# Mutating a minibinder against a Clostridiaceae DNA primase

The target, DNA primase from Clostridiaceae (possibly one domain of it): MVNELIKEIKTRSNIIDVAKLVGINLNRANKCLCPFHSENTPSFSISEKKQIFKCFGCGETGDSITLVSKILNIKPYKAAQYINDSLALGLNLSKNKCKSEFKFPNKYKQKMLILEEFKRVENEIFILLSDYRRYLAEKNDDETAMMLEQIDYYLDIFIEGDERDKLQFLINNKKIINKLRMGGNYIE

The starting binder, 86 residues long: QSFREWAKNLLRRLLNFIDDEIEEREDDGDDDKVERLREIRDEAKGLQKELDELEDDDDDDDDDSPVIIIMFSMWILFKEILEIIQ

Computed backbone of the complex, before any changes:
């Protein structure tokens, strides 16, 4: 019974969609930073053909149910129920209703949600700086040439710097950040 | 959602996460980690006060830079928490 439902969940769901469900953002090659260990180079990979994940850095591997089970720190049956409910697959998993049991986030899910939000904040600032650089490049006058070099340095901080470097940049450059936010809205 | 609402929600999640970690470490009897986490919680509550004060002083969403700085300060605190609990 449970094994048959688990097989049906794997058949009716795509591990790519399941990965998105638990907050994993894959690049075009179906790779990202591993959620199970710390690294700076993407070694986590999903095979859509095989419906498995594999981290070549730490060796973690498994199917969609294993992925959810490990990410959310829940038993495989509860992971299967979570997938069924979240993707509206409509399978009857008649033991405990997983939707009720998963309403409160477990500790790992809360950690990953918080991490995702902070990465969104970094990405917003990077986009603002990148947009401002593009604007300055289009103006192409003597005043903007020096500003372009400075903006490139700031972009490098957000690519390569640690979190204290980023905070120090923000503290030292409050007026630039506010100007970037207001630039498009204020003039146009 | 505005950056202010985003920061408020993120800070609430961070404080809840800290409280859960403190409780777990108290159950484990790890007094050193509990003390370090309580210090971080106090810093996070300080950021909460800063965020609340910005709402009183600001001209409706004209300057998000103080909010963004607070969000990055929360990020530093979160990284410190992760180092303590691993």
């Amino acid at each position: 019974m449970v094994n048959e439902l688990i097989k049906e969940i794997k058949t009716r769901s795509n591990i790519i969609d399941v990965a998105k469900l638990v907050g994993i953002n894959l690049n075009r090659a179906n790779k990202c930073l591993c959620p199970f260990h710390s690294e700076n180079t993407p070694s986590f990979s999903i095979s859509e053909k095989k419906q498995i994940f594999k981290c070549f850095g730490c060796g973690e591997t498994g199917d969609s149910i294993t992925l959810v089970s490990k990410i959310l720190n829940i038993k495989p049956y509860k992971a299967a129920q979570y997938i069924n409910d979240s993707l509206a697959l409509g399978l009857n998993l008649s033991k405990n209703k997983c939707k009720s049991e998963f309403k409160f986030p477990n500790k790992y899910k809360q950690k990953m949600l918080i991490l995702e939000e902070f990465k969104r904040v970094e990405n917003e600032i990077f986009i603002l700086l990148s947009d401002y650089r593009r604007y300055l490049a289009e103006k192409n006058d003597d005043e903007t040439a020096m500003m372009l070099e400075q903006i490139d340095y700031y972009l490098d901080i957000f690519i390569e710097g640690d979190e204290r470097d980023k905070l120090q940049f923000l503290i030292n450059n409050k007026k630039i950040i506010n100007k970037l936010r207001m630039g498009g809205n204020y003039i146009e | 959602q505005s950056f202010r609402e985003w920061a408020k929600n993120l800070l609430r999640r961070l404080l809840n996460f800290i409280d859960d970690e403190i409780e777990e470490r108290e159950d484990d009897g790890d007094d050193d980690k509990v003390e370090r986490l309580r210090e971080i919680r106090d810093e996070a509550k300080g950021l909460q006060k800063e965020l609340d004060e910005l709402e009183d002083d600001d001209d409706d969403d004209d300057d998000d830079s103080p909010v963004i700085i607070i969000m990055f300060s929360m990020w530093i605190l979160f990284k410190e928490i992760l180092e303590i609990i691993q």

The site is mostly helical. The target offers a hydrophobic surface, including I114, F118, V121, L167 and L170, bordered by charged residues such as K107, E117, E163 and K174. The starting binder meets it with helices 1 and 3.

All structures and binding effects here are a model's predictions, and none has been measured. Each mutant is compared with the baseline, the best design so far.

## F17Q, M71L and M74L

The F17Q/M71L/M74L mutant is predicted to bind far less tightly than the baseline. In the starting binder, F17 rests on target K111 and I114, M71 on V121, and M74 on F118. The mutant has no reliable pose, so its contacts are unknown. Replacing a ring with a polar amide may cost hydrophobic contact, but the leucines could also contribute.

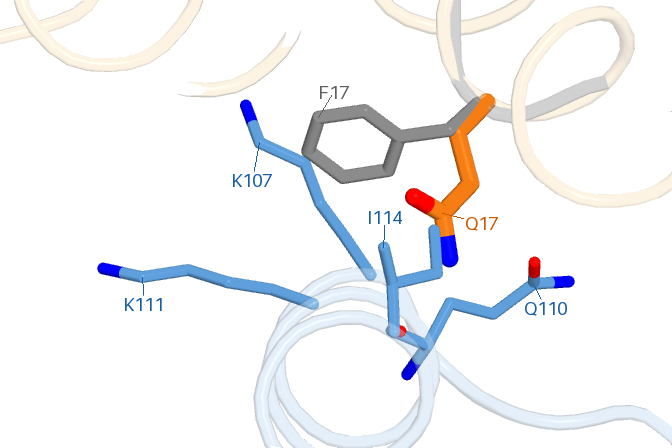
F17Q overlaid on the earlier pose near target K107, Q110, K111 and I114, with the old side chain gray, the new one orange and target residues blue. In every panel, a dashed line is a polar contact in that particular model; the text goes by what most predictions agree on, which may be fewer bonds.

## W6S, R13Y and F72A

Next to the baseline, W6S/R13Y/F72A is expected to bind far better. Binder S6 keeps the hydrogen bond that W6 made to target E117 but gives up R120, V121 and E124. Y13 adds target L113 to the existing I114 contact. F72 lay against target V121, E122, F158, K166 and L170, whereas A72 only grazes L167 and I171.

The pose shifts, bringing binder F3 onto target I177, N9 onto E117 and N16 onto Q110, while helix 3 loses some contacts. Removing bulky rings may let the helices settle better, though no single mutation can take the credit. This mutant becomes the baseline.

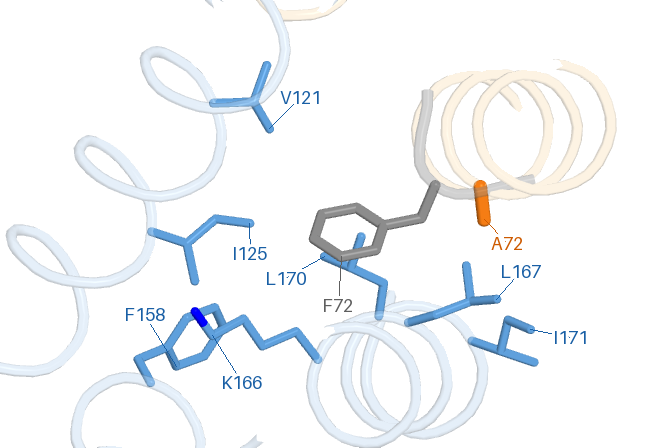
F72A with target V121, F158, K166, L167, L170 and I171.

## R4S, W75L and I76M

Predicted binding by R4S/W75L/I76M trails the baseline by a wide margin. Binder position 4 has no steady contact either way, and M76 meets target L167 as I76 did. L75 retains target F118 and L167 but loses E163. The smaller leucine may fill this space less well than tryptophan.

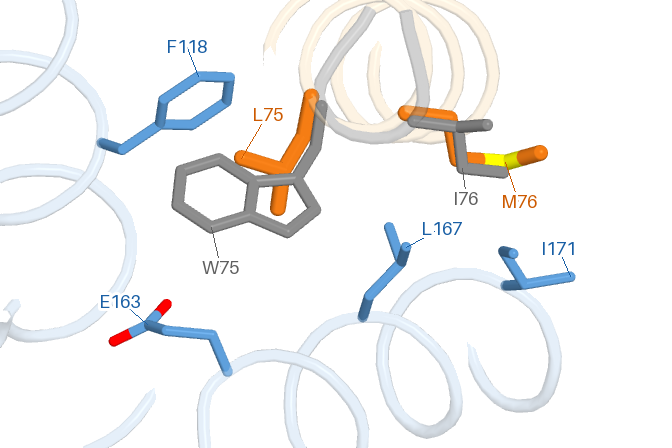
W75L and I76M with target F118, E163, L167 and I171.

## F3A, E21Q and I68V

Applied to the baseline, F3A/E21Q/I68V strongly disfavors binding in the model, which finds no dependable pose. Binder F3 had covered target E124, I177 and R181, and I68 had met L170, K174 and I177. Both shrink, while E21Q removes the charge that paired with target K107. Any of these losses could matter.

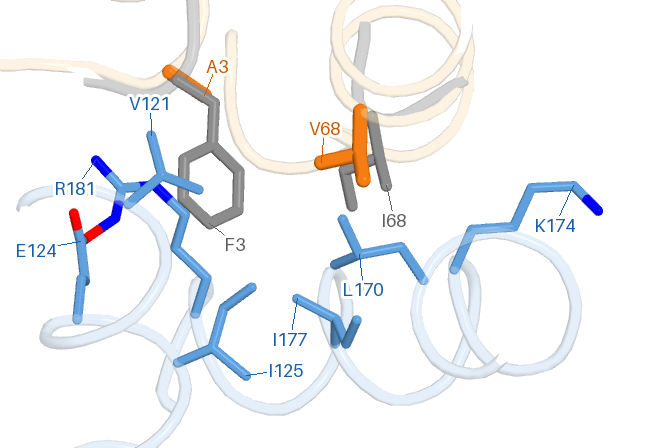
I68V and F3A overlaid on the earlier pose near target E124, L170, K174, I177 and R181.

## Q1N, S6T and D63T

The computed complex with Q1N/S6T/D63T is much weaker than the baseline's, and its pose is uncertain. Binder Q1 and S6 had both hydrogen-bonded to target E117, while D63 only brushed N178. A shorter amide or an added methyl might disturb the bonds to E117, but the contacts do not readily explain so large a drop.

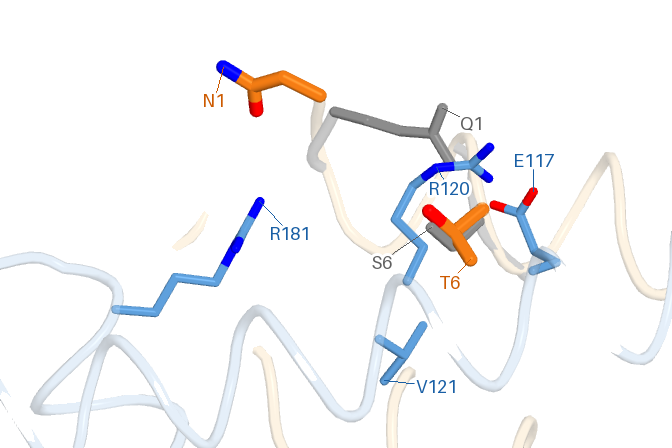
S6T and Q1N overlaid on the earlier pose near target E117, R120 and V121.

## Y13R, D62E and W75L

Compared with the baseline, Y13R/D62E/W75L is predicted to bind far worse. No trustworthy pose emerges. The mutant removes the binder rings that lay on target L113 and I114 (Y13) and on F118, E163 and L167 (W75); D62 was peripheral. W75L again accompanies a large loss, which suggests, without proving, that the tryptophan matters.

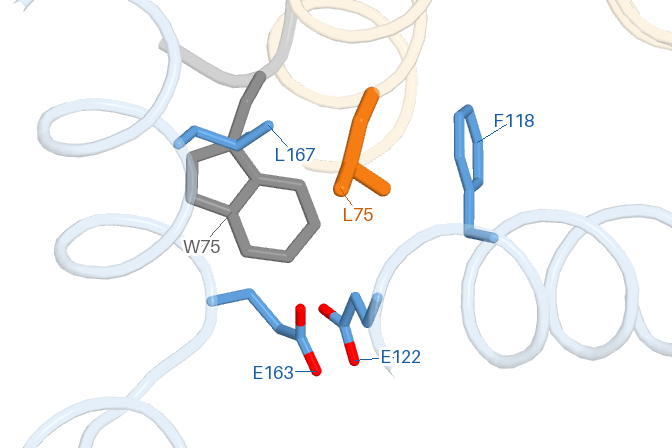
W75L with target F118, E122, E163 and L167.

## F17I, E21K and D64E

Modelled binding by F17I/E21K/D64E falls far short of the baseline, with no settled pose. Binder F17 had spanned target K107, Q110, K111 and I114, a breadth isoleucine may not match. E21K puts a positive charge where a salt bridge to target K107 stood, inviting repulsion. D64 had reached target N178 through a backbone hydrogen bond.

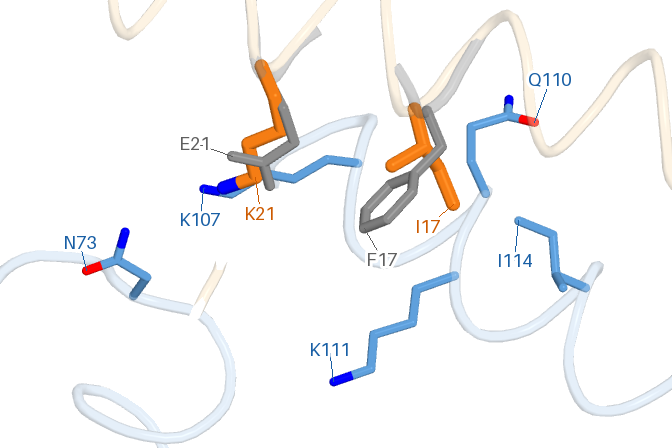
F17I and E21K overlaid on the earlier pose near target K107, Q110, K111 and I114.

## S65E, I69E and K79F

Introduced into the baseline, S65E/I69E/K79F is predicted to favor binding. Binder E65 adds target K175 to its K174 contact, and E69 trades contact with I171 for a salt bridge to K174. F79 gives up the lysine's salt bridge to target E163 and lies across E163, R164 and L167.

Nearby, binder W75 exchanges target E163 for E122 and L170, and F78 gains F118. Acids beside lysines and a ring beside a leucine plausibly both help. All three mutations are carried forward.

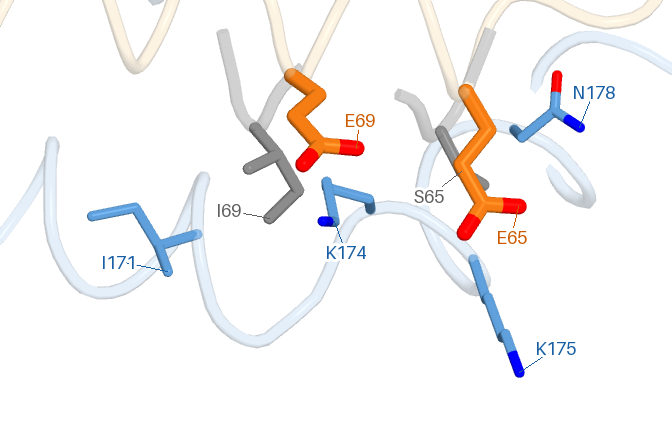
S65E and I69E with target I171, K174, K175 and N178.

## Y13K, D62E and F79A

The Y13K/D62E/F79A mutant is expected to bind much less tightly than the baseline. Binder K13 keeps target L113 and I114 and forms a salt bridge to E117, but Q1 and S6 lose their hydrogen bonds to that glutamate. A79 abandons target E163, R164 and L167, and E62 loses a marginal contact. The new salt bridge apparently cannot offset these losses.

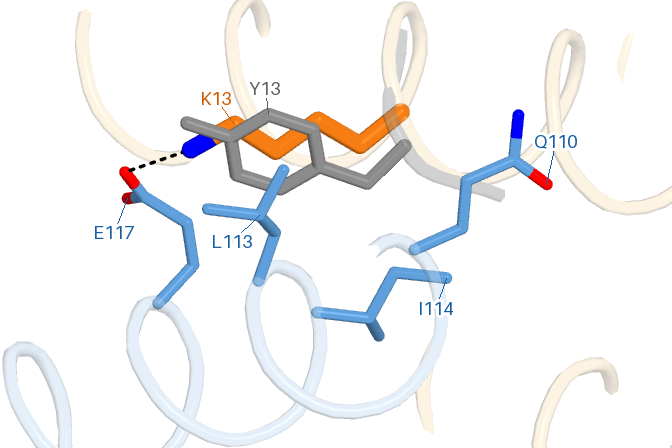
Y13K with target Q110, L113, I114 and E117.

## E24R, D62E and E65G

Next to the baseline, E24R/D62E/E65G binds worse in the prediction. Binder R24 still touches target K107 but cannot form a salt bridge with it, and E21 loses its own bridge there too. G65 retains only a glancing contact near target K174, while position 62 stays marginal. Removing acids from beside lysines is a likely cause.

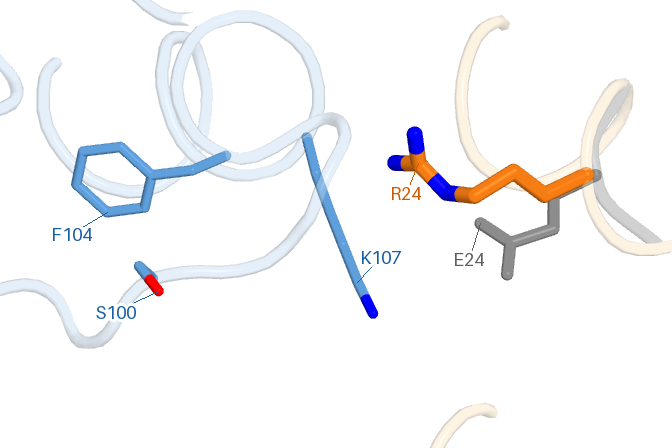
E24R with target S100, F104 and K107.

## L14S, E24D and M71I

Predicted binding by L14S/E24D/M71I surpasses that of the baseline. The mutated positions keep their partners: binder 14 skims target I114, 24 forms a salt bridge with K107, and 71 rests on V121. Elsewhere, binder F3 gains target I125 and L128, and N9 gains a hydrogen bond to E117. A subtle reseating may explain the gain, but its source is unclear. This mutant is the new baseline.

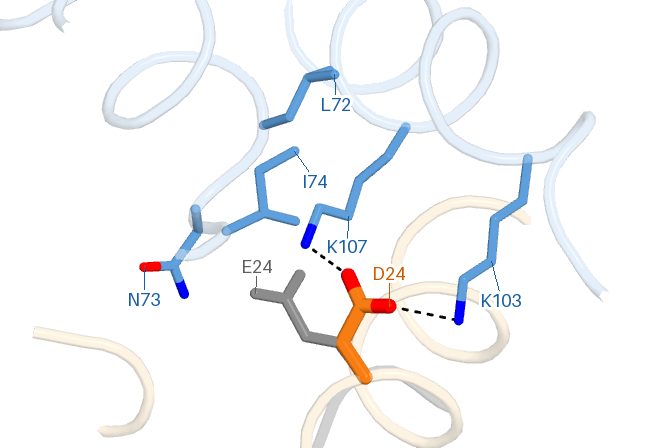
E24D, with the old binder overlaid on the new pose, near target N73, K103 and K107.

## E23R, M74K and L82I

Applied to the baseline, E23R/M74K/L82I is computed to disfavor binding. Reversing the charge at binder 23 removes its salt bridge to target K103, the most evident loss. K74 drops the methionine's faint contact with target F118, and I82 only brushes K111, as L82 did.

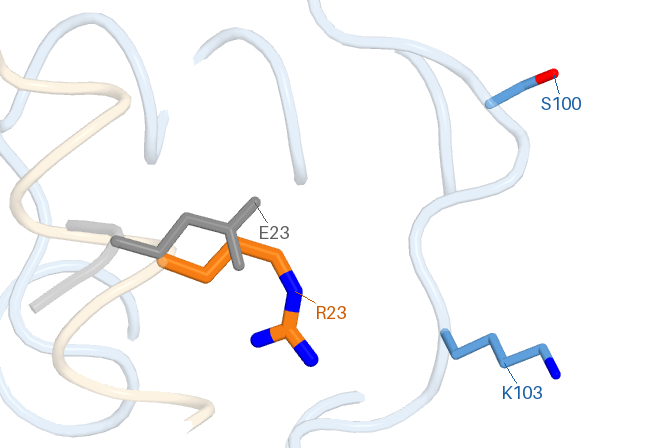
E23R with target S100 and K103.

## L10E, D24E and R25I

The modelled complex with L10E/D24E/R25I is less tight than the baseline's. Binder L10 sat on target I114, E117 and F118, whereas E10 meets only E117, a like charge. E24 preserves the K107 salt bridge. I25 removes a positive charge near target K107 but also the hydrogen bond to the backbone of N73. Lost hydrophobic contact at position 10 is a reasonable suspect.

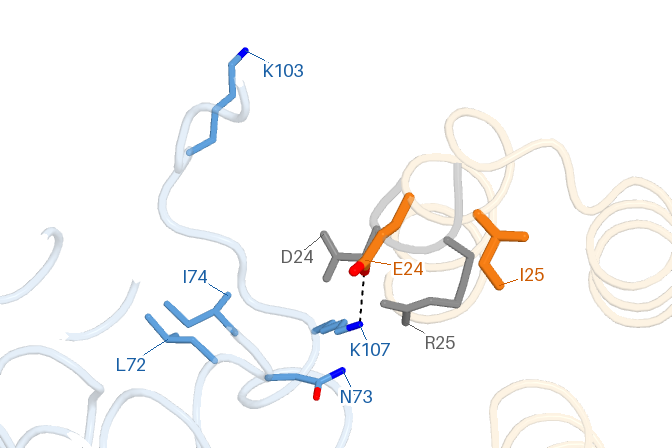
D24E and R25I with target N73, K103 and K107.

## F3Y, F17H and E23D

Relative to the baseline, F3Y/F17H/E23D is predicted to bind worse. Binder Y3 loses target I125 and L128, perhaps because its hydroxyl suits them poorly. The smaller H17 keeps target K107 and I114 but loses Q110 and K111. D23 no longer pairs with target K103, so side-chain length seems to matter there as well as charge.

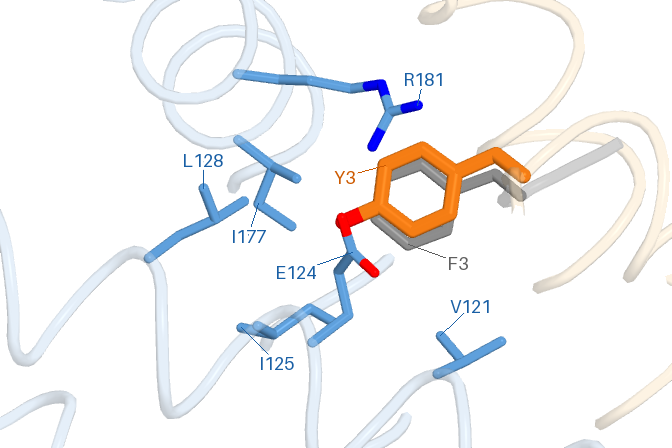
F3Y with target E124, I125, L128, I177 and R181.

## S6G, Y13E and D64S

Expected binding by S6G/Y13E/D64S lags far behind the baseline. Binder G6 has no hydroxyl for target E117, and Q1 and N9 lose their hydrogen bonds to it as well. E13 keeps target L113 but loses I114. S64 adds a hydrogen bond to target R181, apparently too little to compensate.

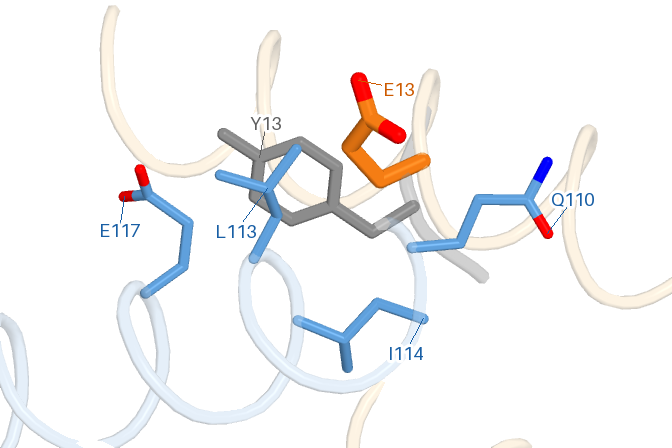
Y13E with target Q110, L113, I114 and E117.

## The final design

The best design overall is the L14S/E24D/M71I mutant, which also carries W6S, R13Y, F72A, S65E, I69E and K79F. It is predicted to bind far better than the start, with a confidently modelled interface.

Its sequence: QSFRESAKNLLRYSLNFIDDEIEDREDDGDDDKVERLREIRDEAKGLQKELDELEDDDDDDDDDEPVIEIIASMWILFFEILEIIQ

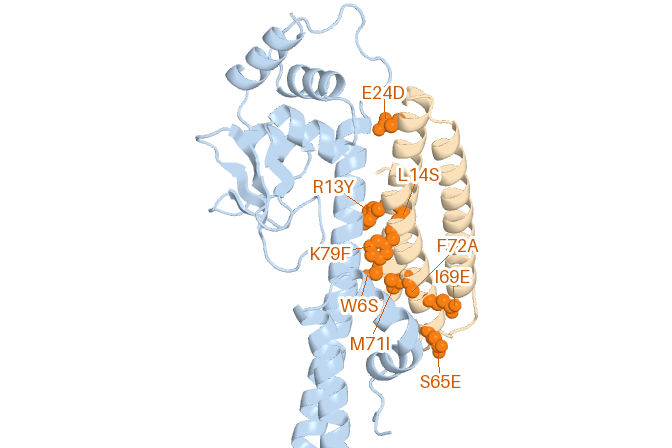
The final complex, with the target pale blue, the binder pale orange and side chains that differ from the start as orange spheres.

## What this target wants

Because mutations came in groups, each preference is an inference. The predictions favor a hydrophobic center. On helix 1, binder F3 covers target I125, L128 and I177, while L10, Y13 and F17 surround I114. On helix 3, binder I68, W75, F78 and F79 cover the surface formed by target F118, L167 and L170. Small residues at binder 6 and 72 accompany the preferred pose.

Around that center, the predictions favor hydrogen-bond donors at binder 1, 6 and 9 for target E117. They also favor acids facing the target's lysines: binder 21 and 24 for K107, glutamate at 23 for K103, and 65 and 69 near K174.

The changes to avoid, by these predictions, are reversing those acids, putting a charge at binder 10 or 13, disturbing the bonds to target E117, and shrinking the rings at binder 3, 17, 75 or 79.